# Designing a minibinder for a virion structural protein

Target, a virion structural protein or one domain of it: MTEEIIETTAPGPYFRFANEAAWVTAAKAAGFYVNVTDDEGVESEVLQAYTSAHAIDVIGTLYNDDGVYDEEGEVITPPTVMPGWHVNYLGDLPDGWGDYEVSPESPHRIFA

Starting binder: SRAEEQYLRMQFYIQIGEWMKSEEGFRIVIFVIRKVSEFVDAEKLLERVEEKGKMNPLELNELIKYLKSLSDEEFEEVVREAEEAAAQ

Predicted starting complex, target first:
């Protein structure tokens, strides 16, 4: 069982979508999903997160803080969840993505 | 600073995308996979990519997953040596 640690992350740029499904819809509309056939002939549609033109780090949940714990490691106050599904994006913005941009004051995330 | 390292990592992933555009650059990508294999078990990915002479988006995602698993020190070593190899 792996324990997840929440840490301060970069201040931006972040983009917030209503939920995972909304993110996938927007990413497909922007052309970030591609079809791939593997060596066994199995076809799948995958997020092309990294190219010479862009990098997409899919975060999902951002937190406002890392929470408060007692000396024994028990949760006193859980971290506050930011609504939505977040990604970190580098590259020229797809049309309309300016509407998704957010600048959280104190972003925290779980790093893989 | 985990935040600073995150941006450096994303910039390197874009650089790999640039190297993927040419035969010369692709040799650097192979070098990256070999170097990554010193820290994690990426030998199956290396075999497939070397045999095919190309890398599809699933395989690129797999390589990036390996790179994300490296410590900051391991990652910085991979970057430094890849850039030196590219400069030759």
């Amino acid at each position: 069982m792996t324990e997840e640690i929440i840490e301060t992350t970069a201040p931006g740029p972040y983009f917030r979508f209503a939920n995972e499904a909304a993110w996938v819809t927007a990413a497909k509309a922007a052309g970030f999903y591609v079809n791939v056939t593997d060596d066994e002939g199995v076809e799948s549609e995958v997020l092309q997160a990294y190219t010479s033109a862009h990098a997409i780090d899919v975060i999902g949940t951002l937190y406002n803080d890392d929470g408060v714990y007692d000396e024994e490691g028990e949760v006193i106050t859980p971290p506050t969840v930011m609504p939505g599904w977040h990604v970190n994006y580098l590259g020229d913005l797809p049309d309309g993505w300016g509407d998704y941009e957010v600048s959280p004051e104190s972003p925290h995330r779980i790093f893989a | 600073s985990r935040a600073e390292e995150q941006y450096l990592r994303m910039q390197f992933y874009i650089q790999i995308g640039e190297w993927m555009k040419s035969e010369e650059g692709f040799r650097i990508v192979i070098f990256v996979i070999r170097k990554v294999s010193e820290f994690v078990d990426a030998e199956k990915l290396l075999e497939r990519v070397e045999e095919k002479g190309k890398m599809n988006p699933l395989e690129l995602n797999e390589l990036i997953k390996y790179l994300k698993s490296l410590s900051d020190e391991e990652f910085e070593e991979v970057v430094r040596e890849a850039e030196e190899a590219a400069a030759q």

Every structure here is modelled, and each effect on binding comes from a computed interface score rather than an experiment.

## Candidate 1

What do asparagine in place of Gln6 and alanine in place of Gly17 do in the binder's first helix?

Prediction: The pair scores above the starting design and becomes the baseline. Asn6 keeps the hydrogen bond to target Asp57, while Ala17 rests against target Thr51, which glycine only grazed. Alanine also favors helices, but neither edit can be credited alone.

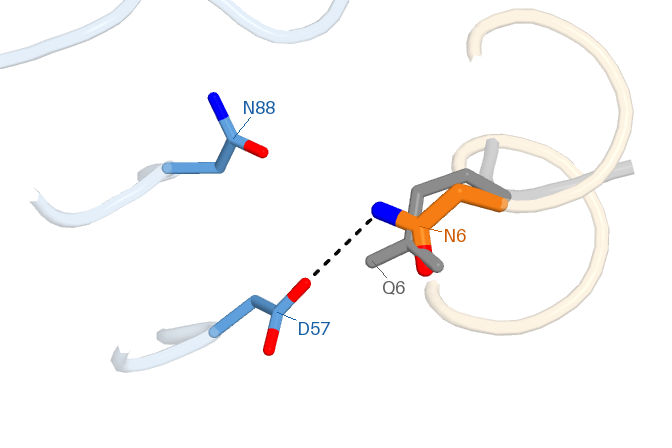
Asparagine in place of Gln6 near target Asp57 and Asn88, with the old binder overlaid on the new pose (old side chain gray, new orange, target blue). Only one of the repeated predictions is pictured each time, with dashes for its possible hydrogen bonds; the discussion ignores those that don't recur across predictions.

## Candidate 2

How does methionine in place of Ile14, in helix 1, fare?

Prediction: It comes out ahead and joins the baseline. Isoleucine lies against target Ser52, His54 and Ala55; methionine trades Ser52 for Ala53. Its flexible, unbranched chain may follow this loop better.

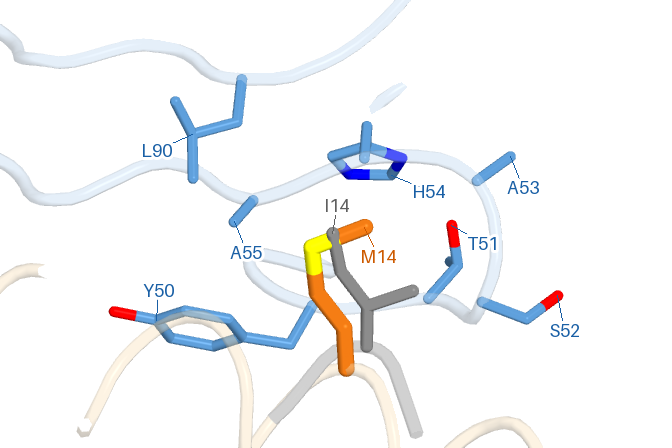
Methionine in place of Ile14, with target Ser52 through Ala55.

## Candidate 3

What follows from glutamine in place of Tyr7 (helix 1) and arginine in place of Pro57 (helix 4)?

Prediction: A large predicted loss. Binder Tyr7 normally covers target Pro11 and Leu90, and Pro57 meets target Val34 and Val36. Polar replacements may suit these greasy patches poorly, but the complex cannot be modelled reliably enough to tell.

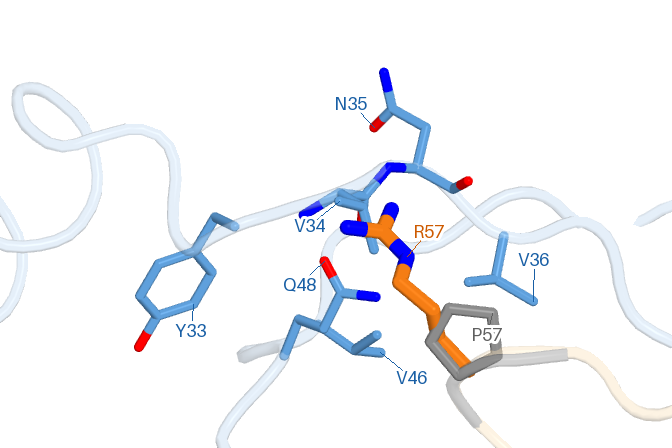
Arginine in place of Pro57, overlaid on the baseline pose near target Val34 and Val36.

## Candidate 4

What about glutamate in place of the binder's Pro57?

Prediction: It scores level with the baseline, which stays. Glutamate preserves the contact with target Val34 and Val36, presumably through its methylene groups, and adds a hydrogen bond to target Gln48 without net benefit.

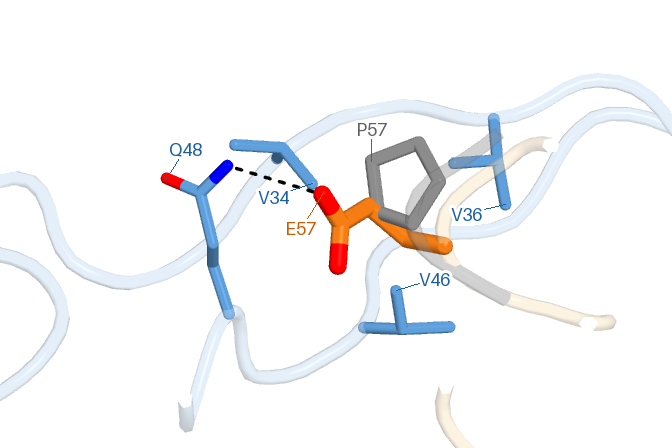
Glutamate in place of Pro57, with target Val34, Val36 and Gln48.

## Candidate 5

How do methionine in place of Tyr7 and tyrosine in place of Asn61 (helix 4) compare?

Prediction: The pair is inferior by the score. Met7 holds target Leu90 but leaves Pro11. Tyr61 finds no lasting partner, whereas asparagine hydrogen-bonds to the backbone of target Leu47. Either edit could be responsible.

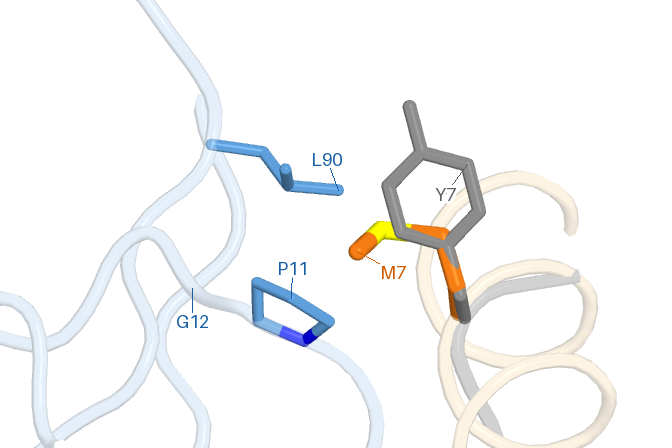
Methionine in place of Tyr7, with target Pro11 and Leu90.

## Candidate 6

Where does phenylalanine in place of Met14 leave the binder?

Prediction: Far behind the baseline. The ring gives up target Ala55 and shifts toward Thr51 and Ser52. Binder Met10 also loses target Tyr50, suggesting that the rigid ring disturbs the surrounding fit.

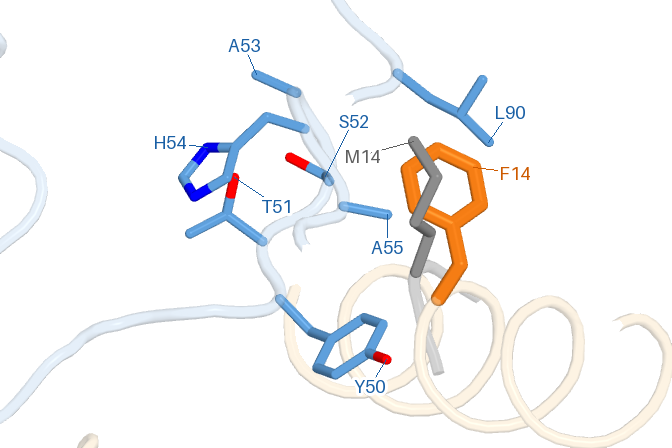
Phenylalanine in place of Met14, with target Thr51 through Ala55.

## Candidate 7

What comes of alanine in place of Lys21 (helix 1) and valine in place of Ile64 (helix 4)?

Prediction: Together they score below the baseline. Alanine cannot make lysine's hydrogen bond to target Ser52. Valine still touches target Tyr50, though it offers the ring less nonpolar surface than isoleucine. The two effects are not separated.

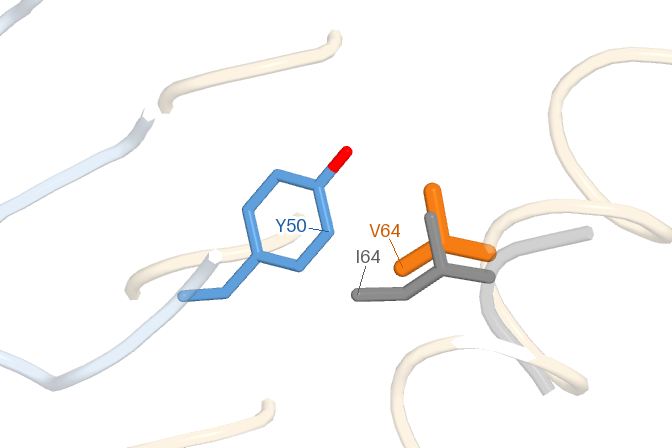
Valine in place of Ile64, beside target Tyr50.

## Candidate 8

How does the binder respond to serine in place of Pro57?

Prediction: It comes out behind. Serine only brushes target Val34 and Val36. Proline and glutamate both rest against them, so the small, polar serine probably provides too little hydrocarbon surface.

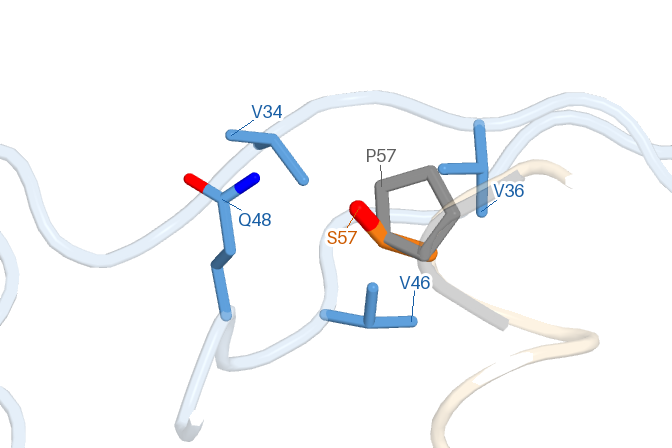
Serine in place of Pro57, with target Val34 and Val36.

## Candidate 9

What is the effect of leucine in place of Tyr13, in helix 1?

Prediction: The score is essentially unchanged, and the edit is not kept. Leucine leans on target Tyr50 as tyrosine does, so nonpolar bulk seems sufficient without an aromatic ring.

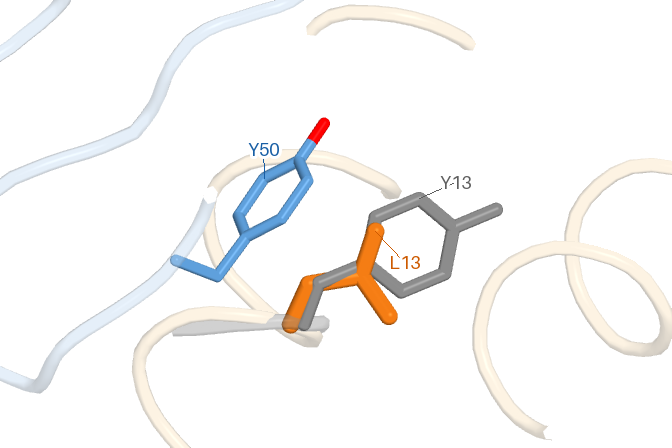
Leucine in place of Tyr13, beside target Tyr50.

## Candidate 10

What happens with phenylalanine in place of the binder's Asn6?

Prediction: This is a predicted loss. The ring still touches target Phe111 but cannot hydrogen-bond to target Asp57. Putting a nonpolar face against that carboxylate probably adds to the cost.

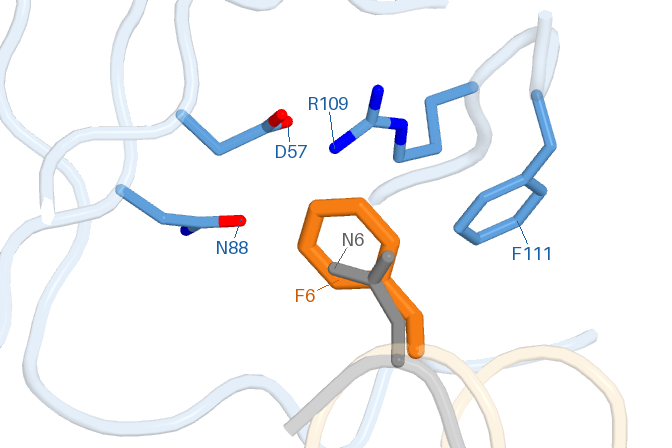
Phenylalanine in place of Asn6, with target Asp57 and Phe111.

## Candidate 11

How does leucine in place of the binder's Tyr7 score?

Prediction: It roughly ties, so tyrosine stays. Leucine keeps target Leu90 and releases Pro11, and the salt bridge from binder Arg48 to target Asp39 disappears. Neither lost contact seems essential, which points tentatively to Tyr61 in candidate 5.

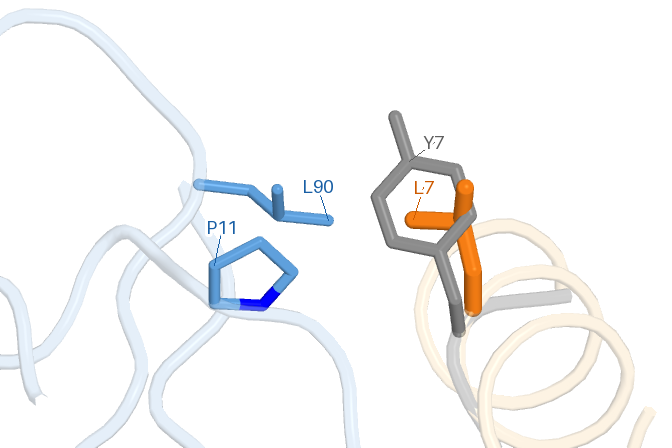
Leucine in place of Tyr7, with target Pro11 and Leu90.

## Candidate 12

What does serine in place of the binder's Lys21 do?

Prediction: It comes out about even and is not adopted. Serine is apparently too short to keep the hydrogen bond to target Ser52, yet little changes. That makes Val64 the likelier, though unproven, cause of candidate 7's loss.

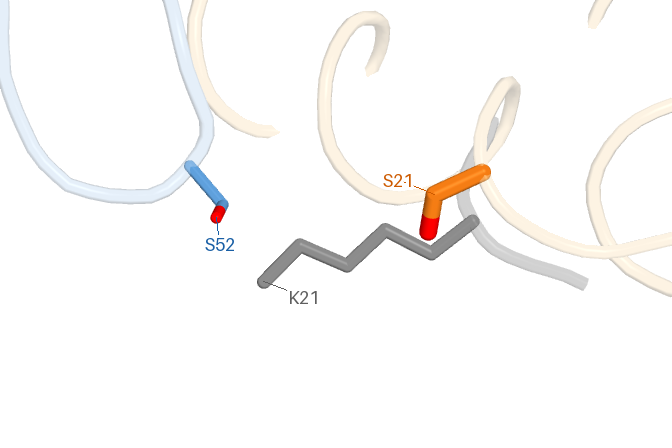
Serine in place of Lys21, near target Ser52.

## Candidate 13

How does the binder fare with tyrosine in place of Met14 and histidine in place of Lys21?

Prediction: It scores far below the baseline. Tyr14 hydrogen-bonds to the backbone of target Ser52 but abandons Ala53, His54 and Ala55. His21 only skims target Ser52. Given candidates 6 and 12, the ring at position 14 is the stronger suspect.

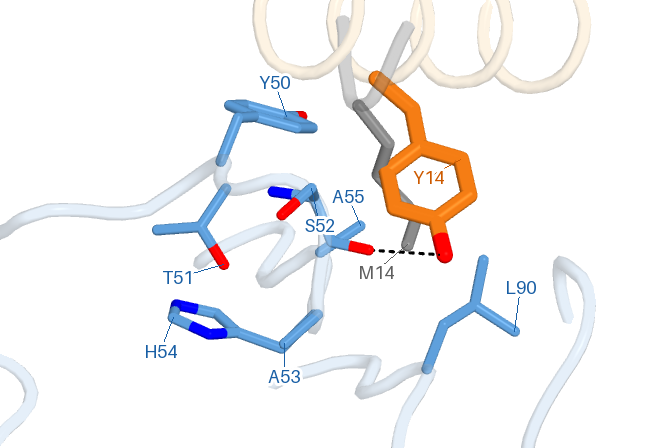
Tyrosine in place of Met14, with target Thr51 through Ala55.

## Candidate 14

What results from tryptophan in place of Met10 and isoleucine in place of Glu18, both in helix 1?

Prediction: The combination is inferior by the score. Trp10 keeps target Tyr50 and Leu90 but leaves Ala55, and it hydrogen-bonds to target Asp57 while binder Asn6 stops doing so. Ile18 touches target Ser52 as glutamate does. The bulky indole may crowd the site, though its effect is not isolated.

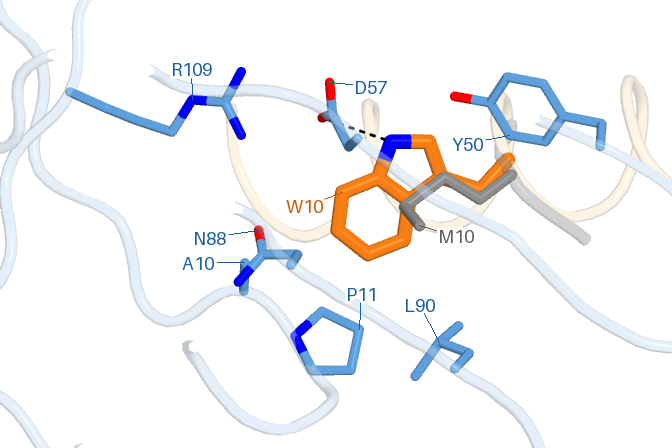
Tryptophan in place of Met10, with target Tyr50, Asp57 and Leu90.

## Candidate 15

What do isoleucine in place of Leu60 and valine in place of Asn61 do in helix 4?

Prediction: They come out behind. Leu60 has only a glancing contact with target Tyr50, whereas Asn61 bonds to the backbone of target Leu47; neither replacement holds the target. The missing bond echoes candidate 5, although two beta-branched residues might also weaken the helix.

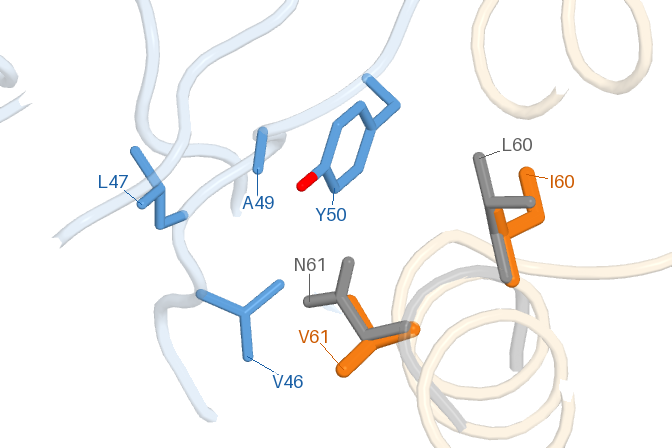
Isoleucine in place of Leu60 and valine in place of Asn61, near target Leu47 and Tyr50.

## Candidate 16

How do glutamine in place of Tyr13 and glutamate in place of Lys68 (helix 4) score?

Prediction: The predicted loss is large. Gln13 stays against target Tyr50 and adds a hydrogen bond, but is more polar than tyrosine or leucine. Lys68 sits loosely near target Asp57, which could repel glutamate, and binder Asn6 loses its bond to that aspartate. Either edit may contribute.

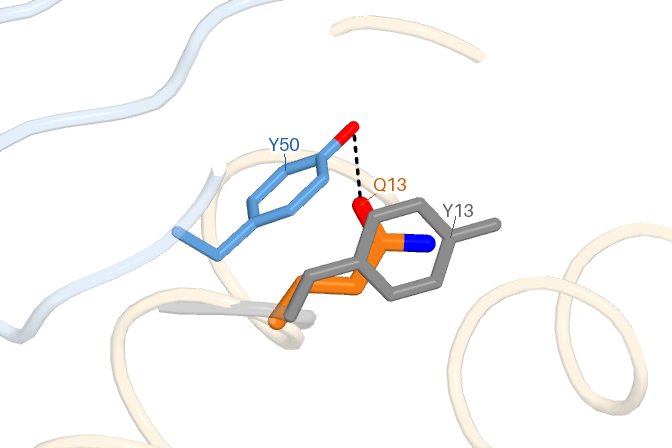
Glutamine in place of Tyr13, beside target Tyr50.

## Candidate 17

Where does phenylalanine in place of both Met10 and Met14 put the binder?

Prediction: Far below the baseline. Phe10 additionally reaches target Pro11, Ile56 and Asn88, and Phe14 spreads onto target Thr51 and Ser52. Yet binder Asn6 loses its bond to target Asp57, and binder Tyr7 leaves target Leu90, suggesting crowding. Phe14 alone already scores very poorly, so Phe10's share is unknown.

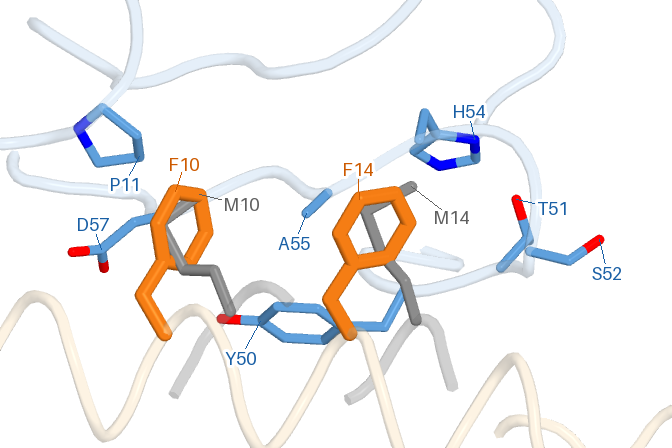
Phenylalanine in place of Met10 and Met14, with target Pro11, Tyr50, Ser52 and Asp57.

## What the target wants from a binder

The best design is candidate 2, which carries Asn6, Met14 and Ala17 and is far superior to the start by the score.

Final binder: SRAEENYLRMQFYMQIAEWMKSEEGFRIVIFVIRKVSEFVDAEKLLERVEEKGKMNPLELNELIKYLKSLSDEEFEEVVREAEEAAAQ

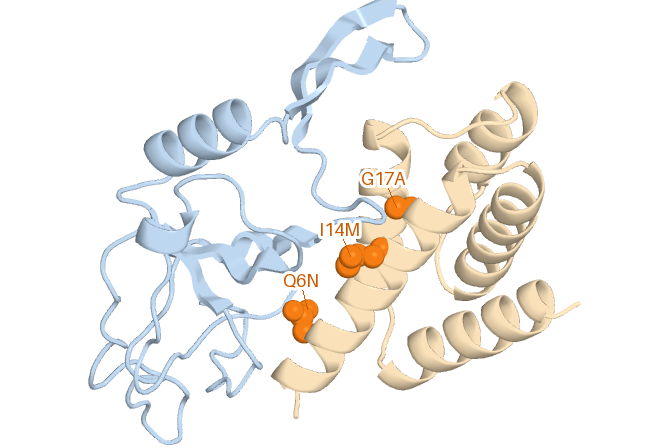
The final complex, with the target pale blue, the binder pale orange and side chains that differ from the start as orange spheres.

Along binder helix 1, the predictions favor a hydrogen-bond donor at position 6 for target Asp57, a hydrophobic residue at 7 for target Leu90, and flexible methionines at 10 and 14 around target Ala55. Tyrosine or leucine at 13 suits target Tyr50, and alanine fits at 17. Lys21 appears replaceable.

In helix 4, they favor proline or glutamate at 57 against target Val34 and Val36. Paired edits suggest keeping Asn61 for the backbone of target Leu47 and Ile64 for target Tyr50.

The predictions argue against aromatic rings at binder positions 6 and 14 and serine at 57, and less certainly against rings at 10 or a negative charge at 68. Extra contacts do not guarantee a predicted gain, especially when they come at the expense of neighboring ones.